Biochemist: A leucine flanked by charged side chains sits at the heart of this site on Csm2, a CRISPR system Cms protein from Lactobacillus. The binder is a nanobody.

The target sequence: MAFQAGRNNNRNQEPVKHIAEGITVSFKPNSYVSEAEEVIKACKNELHFKVRKDEITYSQLRKILAMTSTIYDLANMGDVETALEKVQYFKIQLIYTAGRNEAMREFIDASRLVLICDLISKYAERNKPVRKKLIRLCKYMEALVAYFKYYGGKD

The starting binder: QVQLVETGGGLVQPGGSLRLSCTASGFTFRYTFDYWVRQAPGKGLEWLSEIISGLSDISYADSVKGRFTISRDNAKNTLYLQMNSLQPDDTAVYFCAKFPSGYDDFGGPMEYWGQGTQVTVSS

Here is the predicted structure of the unmutated complex.
């Protein structure tokens, strides 16, 4: 209840059930691809890729995916520190997108992309290896885009 | 105004067990990193375990893996740490912490800490 997101969200509560509440994401090596599919199926089946006037579109998802290419290259080269800086930029762009488009907000929420960015950062703070998680983030975004196209997402 | 209160500390013999609780009051956050840290006498903070609301992910420091178990009860807004096979070098003040993640806030990210509870493992 408390202080909540902007005026378009109910000030006192979470009165609208978000599609994220019906989705489990663990972001594990053997599950993240199927989790990406379940996210897209929920966006299609529960939202029809739309919330009010806002839409989830292929061009928006491709823009987000494009931001992961630098992260992928840096992680493969072993430059984890620079890759982590790019994850922070990626996180900010996800937040910006979610603040301006209600359908993309539901997608970003359901996919747990911001939470995954924070997971990677927390692992790094604790001196745990993150290179594989950095690569997995990029592949997870790739899977999300692939399933969006597969399930008839609009350009 | 989020408040975290740890309970369940105390004196225990080596090999014993304790369960710590951390009850939050104030805001309920949708996505949080909930974790335990400890501070042994004269030492810095040592991260122990983390559970993440919104991901099915639980992790442990190598020093406690297999002996400690983190869990949550969302209805009671309570985080737990079950500590088994306690040894004297587990003696410390134990703190719970919450870091809200995501974009569903007005105040920005803020890390919240409890006041700590003392665990003493001694013969």
């Amino acid at each position: 209840m408390a202080f909540q997101a902007g005026r378009n969200n109910n000030r006192n509560q979470e009165p609208v059930k978000h599609i994220a509440e019906g989705i489990t994401v663990s972001f594990k090596p053997n599950s993240y691809v199927s989790e990406a599919e379940e996210v897209i199926k929920a966006c299609k089946n529960e939202l029809h890729f739309k919330v009010r006037k806002d839409e989830i579109t292929y061009s928006q998802l491709r823009k987000i995916l494009a931001m992961t290419s630098t992260i992928y290259d840096l992680a493969n080269m072993g430059d984890v520190e620079t890759a982590l800086e790019k994850v922070q930029y990626f996180k900010i762009q996800l937040i910006y997108t979610a603040g301006r488009n209600e359908a993309m907000r539901e997608f970003i929420d359901a996919s747990r992309l911001v939470l995954i960015c924070d997971l990677i950062s927390k692992y790094a703070e604790r001196n745990k290896p993150v290179r594989k998680k950095l690569i997995r983030l990029c592949k997870y975004m790739e899977a999300l885009v692939a399933y969006f196209k597969y399930y008839g997402g609009k350009d | 105004q989020v408040q975290l209160v740890e309970t369940g500390g105390g004196l225990v013999q080596p090999g014993g067990s304790l369960r710590l609780s951390c009850t939050a009051s104030g805001f309920t956050f949708r996505y949080t990193f909930d974790y335990w840290v400890r501070q042994a006498p004269g030492k810095g903070l040592e991260w122990l375990s983390e559970i993440i609301s919104g991901l099915s992910d639980i992790s442990y420091a190598d020093s406690v893996k297999g002996r400690f178990t983190i869990s949550r009860d969302n209805a009671k807004n309570t985080l737990y740490l079950q500590m088994n096979s306690l040894q004297p070098d587990d003696t410390a003040v134990y703190f719970c912490a919450k870091f809200p993640s995501g974009y569903d806030d007005f105040g920005g990210p803020m890390e919240y800490w409890g006041q700590g509870t003392q665990v003493t493992v001694s013969s």

How do they meet?

Structural biologist: That leucine, target L115, lies against binder Y31 and F33 in CDR1, and I52 and L55 in CDR2. Numbering is sequential along each chain, not an antibody scheme. All structures and outcomes here are computed, and none has been measured.

Biochemist: Tell me plainly whether S to N at binder position 56 helps or harms binding.

Structural biologist: Neither, really, in the prediction. This CDR2 serine only grazes target T24, V25, S26 and K28, and asparagine just brushes T24 and V25. The start remains our working design.

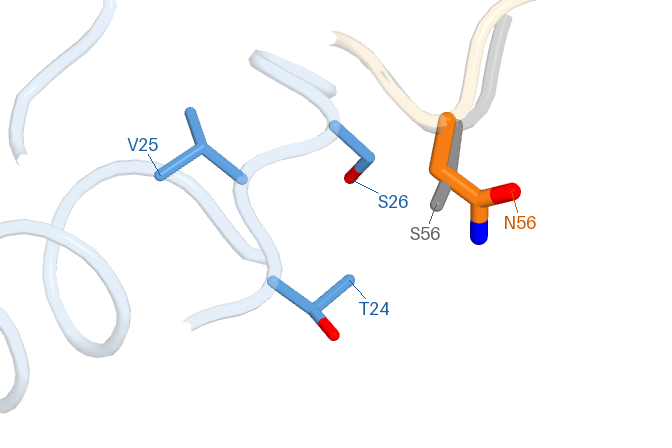
S to N at position 56, with the old side chain gray, the new one orange, and target T24, V25 and S26 blue. Each close-up shows one of several predicted models, with close polar atoms joined by dashes; the text follows the consensus of the predictions, so the two can differ.

Biochemist: Should I prioritize a binder combining G to W at position 54, S to Y at 59, Y to R at 103 and D to Q at 104?

Structural biologist: No, predicted binding falls. In CDR3, Y103 rests against a target patch including I95, A98 and V114, where arginine finds no lasting hold. Tryptophan reaches target L115 but loses glycine's backbone hydrogen bond to R112. The binder shifts, and no single mutation can be blamed.

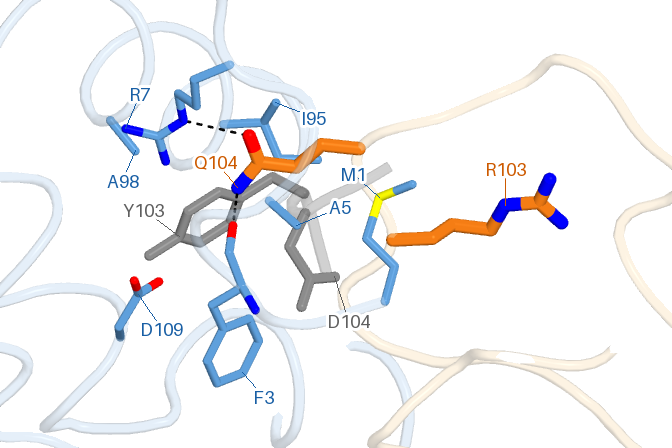
Y to R at position 103 and D to Q at 104, with target residues including I95, A98 and D109.

Biochemist: Consider R to K at position 30. Does it raise, lower or preserve binding?

Structural biologist: Preserves it, as modelled. Either positive side chain bridges from CDR1 to target D109, which may explain the tie despite some contacts lost elsewhere. Arginine stays.

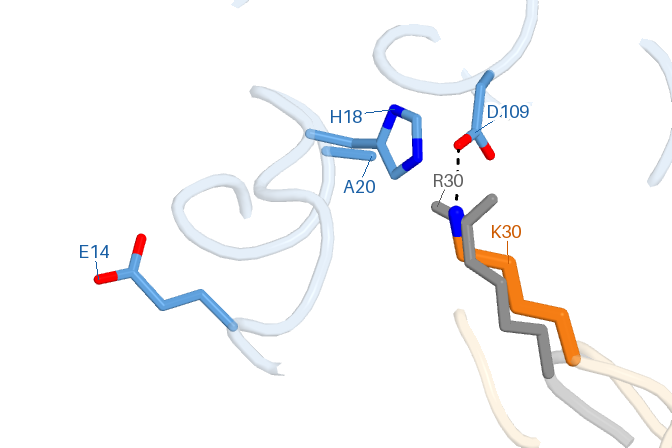
R to K at position 30, with target E14, H18, A20 and D109.

Biochemist: Does D to I at position 104 help or harm?

Structural biologist: Neither is predicted. This CDR3 aspartate has no stable target partner, and isoleucine merely skims target D109, so the charge seems dispensable. The working design is unchanged.

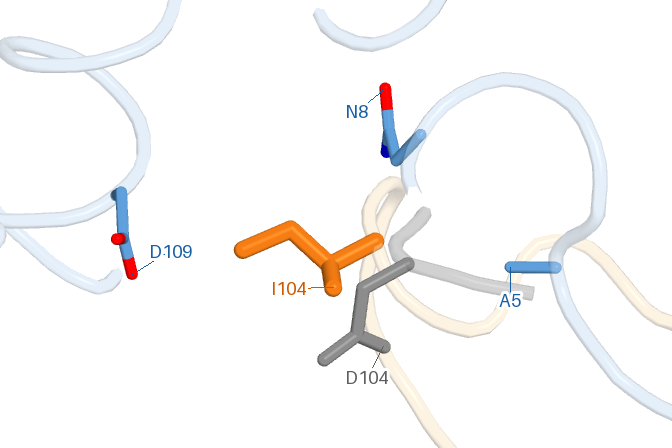
D to I at position 104, with target A5, N8 and D109.

Biochemist: Does F to Y at position 106 deserve priority?

Structural biologist: Not particularly; expected binding is about the same. Neither ring engages the target steadily from this CDR3 position. Binder Y103 loses its hydrogen bond to the backbone of target R105, without apparent cost. Phenylalanine stays.

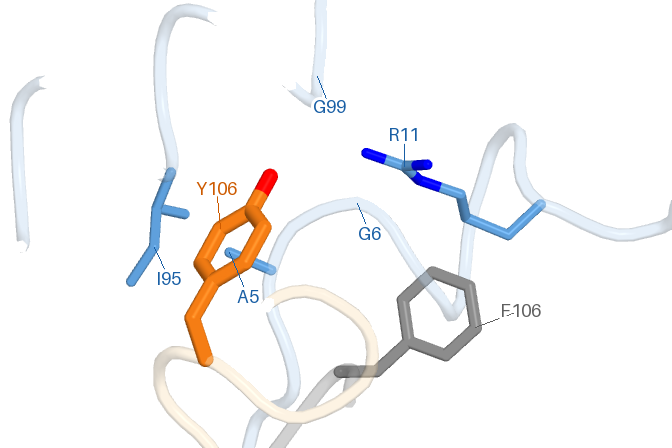
F to Y at position 106, the old binder overlaid on the new pose, with target residues including R11, I95 and G99.

Biochemist: Consider I to V at position 52, S to G at 56, F to M at 106 and G to L at 108. What does that step do to binding?

Structural biologist: Raises it, by prediction, so this becomes the working design. The smaller valine still touches target L115, while the other new residues make no persistent contact. Nearby, binder L55 gains target I116, and binder D57 gains target L119. CDR2 may settle better against this hydrophobic surface, but the credit belongs to the combination.

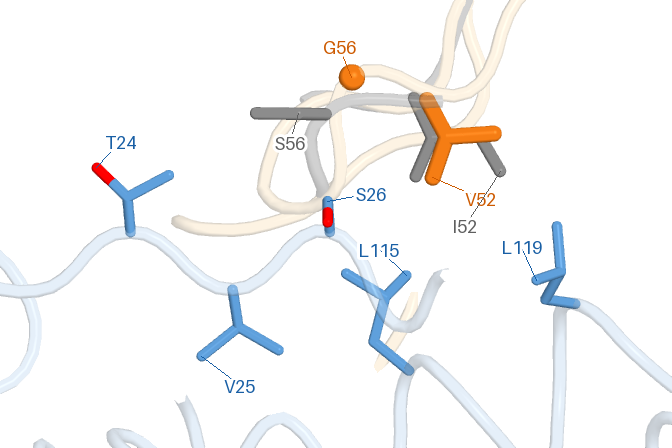
I to V at position 52 and S to G at 56, with target T24, V25, S26, L115 and L119.

Biochemist: Take Y to L at position 31, V to Y at 52, D to F at 57 and Y to W at 103. Help or harm?

Structural biologist: They harm modelled binding severely. The nanobody lands on a different surface, with its Y52 against target L65 and E142, and its W103 against target K63. Binder Y31's hydrogen bonds and D57's salt bridge to target K28 are gone. Perhaps the original site cannot accommodate the added bulk with fewer polar anchors.

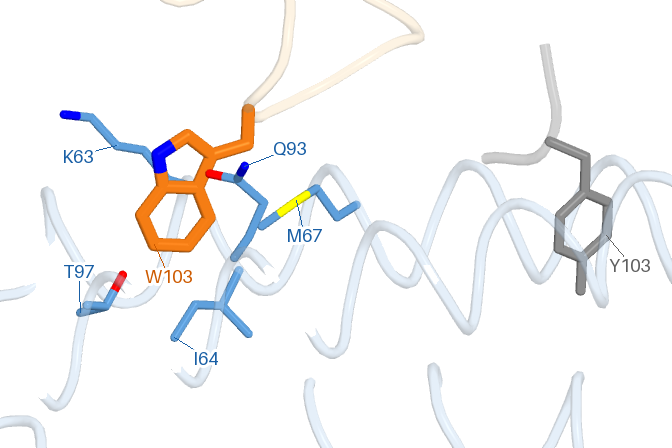
Y to W at position 103, the old binder overlaid on the new pose, with target residues including K63, I64 and M67.

Biochemist: Should I prioritize D to E at position 57?

Structural biologist: There's no particular reason; computed binding hardly moves. The longer acid still pairs with target K28, lies against L119 and hydrogen-bonds to Y123, so either length seems to fit. We keep aspartate.

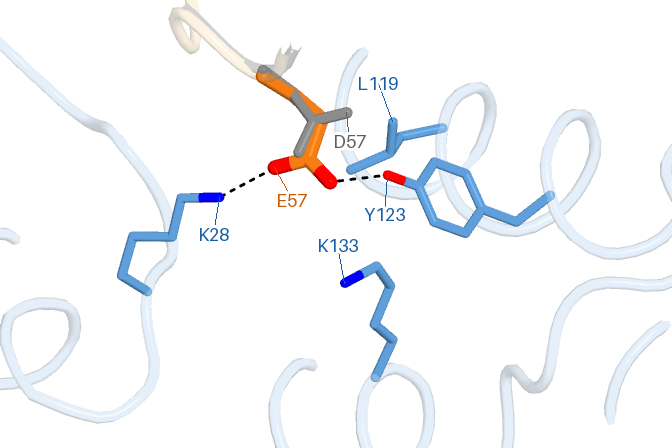
D to E at position 57, with target K28, L119, Y123 and K133.

Biochemist: Consider R to S at position 30, Y to A at 31, G to E at 54 and S to G at 59. Does that raise, lower or preserve binding?

Structural biologist: Lowers it sharply in the prediction. In the working design, R30 pairs with target E21, Y31 covers target R112 and L115, and G54's backbone bonds to that same arginine. The variant has no reliable placement, so its contacts are unknown, though trimming both CDR1 side chains plausibly contributes.

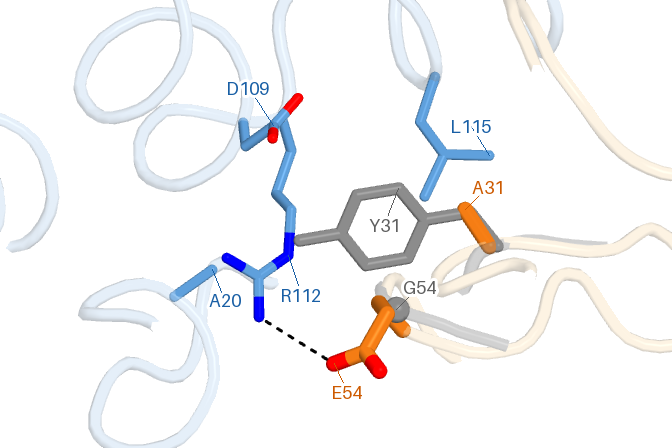
Y to A at position 31 and G to E at 54, with target A20, D109, R112 and L115.

Biochemist: Tell me whether D to S at position 105 helps or harms.

Structural biologist: It helps predicted binding and joins the working design. Neither residue holds the target, so the effect looks indirect. The pose shifts, bringing framework W47 and Y60 onto target K128. Binder Y31 now bonds to target D109's side chain instead of its backbone, while some other hydrogen bonds disappear.

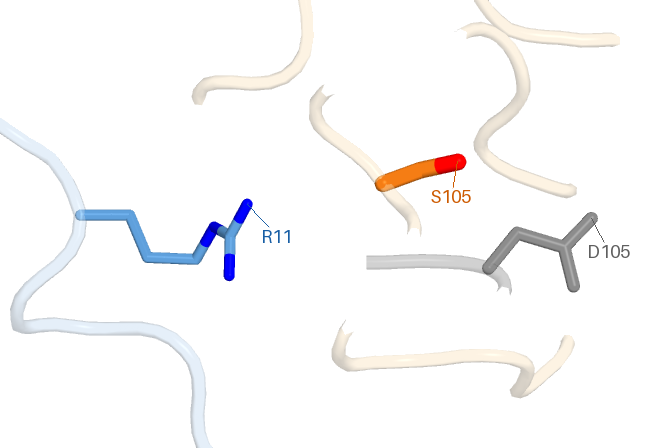
D to S at position 105, the old binder overlaid on the new pose, with target R11.

Biochemist: Is Y to M at position 31 one to prioritize?

Structural biologist: No, expected binding falls steeply. Methionine still meets target R112 and L115, but the hydrogen bond to D109 goes, and the binder shifts, losing its framework contacts with target K128. A flexible chain may be a poor substitute for a broad, rigid ring.

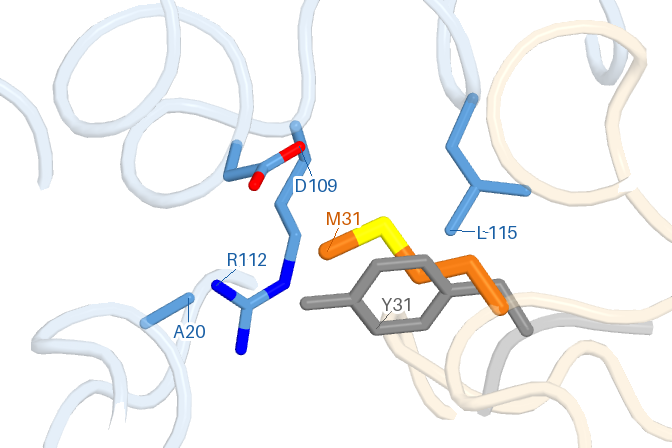
Y to M at position 31, with target A20, D109, R112 and L115.

Biochemist: Consider D to L at position 57, S to G at 101, Y to T at 103 and L to I at 108. Where does binding go?

Structural biologist: Far down, as modelled. Leucine at 57 keeps target L119 but cannot pair with K28 or hydrogen-bond to Y123. Glycine loses serine's bond to target D118, although threonine makes one to D109. The lost polar contacts are a likely cause, but this step doesn't separate the mutations.

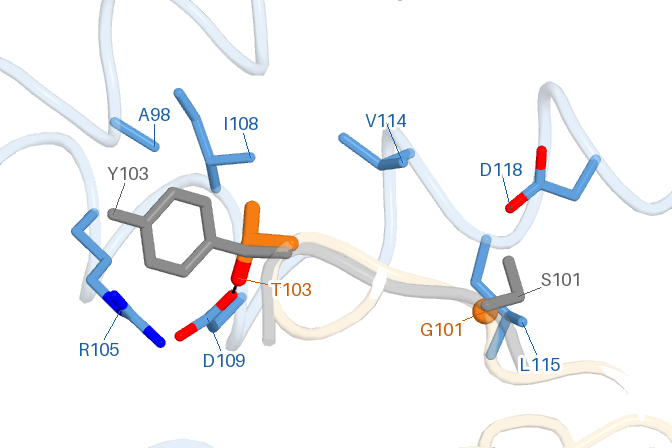
Y to T at position 103 and S to G at 101, with target residues including A98, D109, L115 and D118.

Biochemist: Does P to V at position 100 help or harm?

Structural biologist: Helps, the prediction says, so the working design takes valine. Neither residue touches the target consistently, and the contacts don't explain the gain. Removing proline's backbone constraint might let CDR3 sit more comfortably.

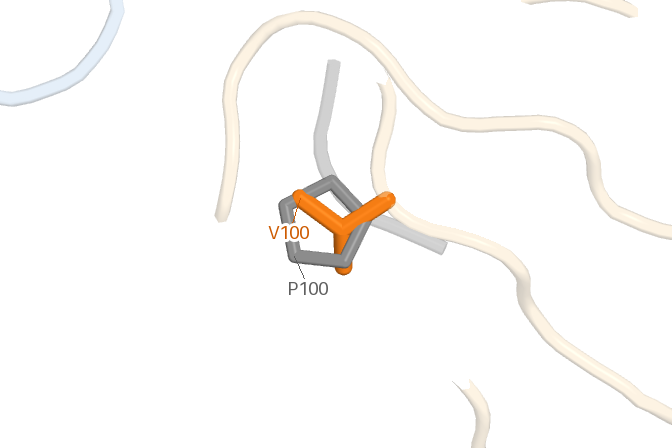
P to V at position 100, with no target residue close enough to draw.

Biochemist: Should I prioritize Y to F at position 31?

Structural biologist: No particular reason; predicted binding is essentially unchanged. Phenylalanine loses the hydrogen bond to target D109 but still covers R112 and L115. Given methionine's result, the ring seems more important than the hydroxyl, although binder Y103 gains a bond to target D109 that may compensate. Tyrosine stays.

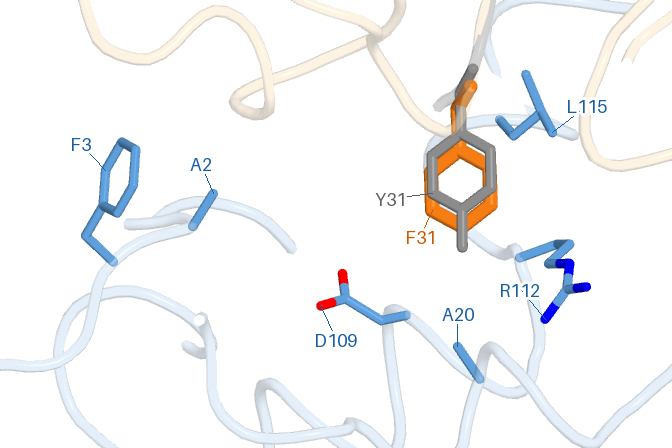
Y to F at position 31, with target residues including D109, R112 and L115.

Biochemist: Consider Y to D at position 31, S to N at 101, Y to F at 103 and S to H at 105. Does that raise, lower or preserve binding?

Structural biologist: Lowers it, as computed. Aspartate forms a salt bridge with target R112, but sits near the likewise negative D109. Asparagine lacks serine's hydrogen bond to target D118, and binder G54 and G102 lose their backbone bonds to the target. Repulsion and the missing ring at 31 may contribute, though neither is isolated here.

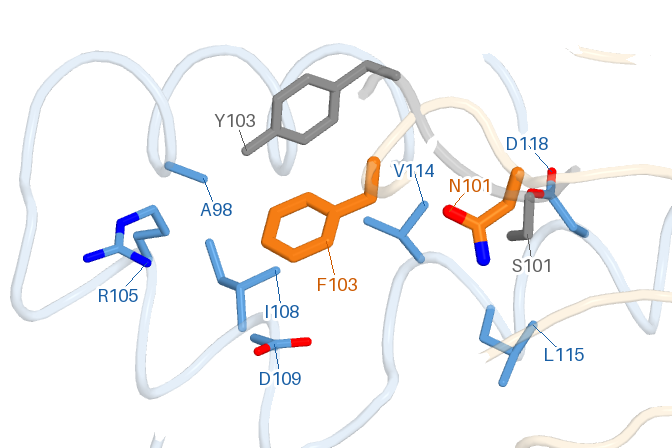
Y to F at position 103 and S to N at 101, with target residues including A98, D109, V114 and D118.

Biochemist: Which design comes out best overall?

Structural biologist: The one carrying I to V at position 52, S to G at 56, P to V at 100, D to S at 105, F to M at 106 and G to L at 108. It is predicted to bind far better than the start, with a confidently modelled interface.

Its sequence: QVQLVETGGGLVQPGGSLRLSCTASGFTFRYTFDYWVRQAPGKGLEWLSEIVSGLGDISYADSVKGRFTISRDNAKNTLYLQMNSLQPDDTAVYFCAKFVSGYDSMGLPMEYWGQGTQVTVSS

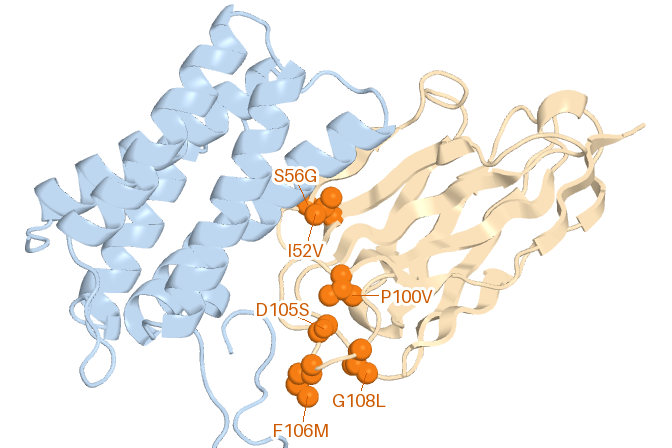
The final complex, target pale blue and binder pale orange, with side chains that differ from the start as orange spheres.

Biochemist: So what does this target want from a binder?

Structural biologist: The predictions favor hydrophobic cover over target L115 and L119, from an aromatic ring at binder position 31 together with F33, V52 and L55. Around that, they favor an acid at 57 for target K28, a positive residue at 30 for target D109, and probably serine at 101 for target D118. Binder E50 and W47 meet target R126, though neither is varied.

The gains come mostly from positions with little direct contact, suggesting that loop shape matters too, with valine favored at 100 and serine at 105. The predictions argue against losing the ring at 31. More tentatively, since those mutations come in groups, they disfavor replacing binder G54, making 57 hydrophobic or giving up tyrosine at 103.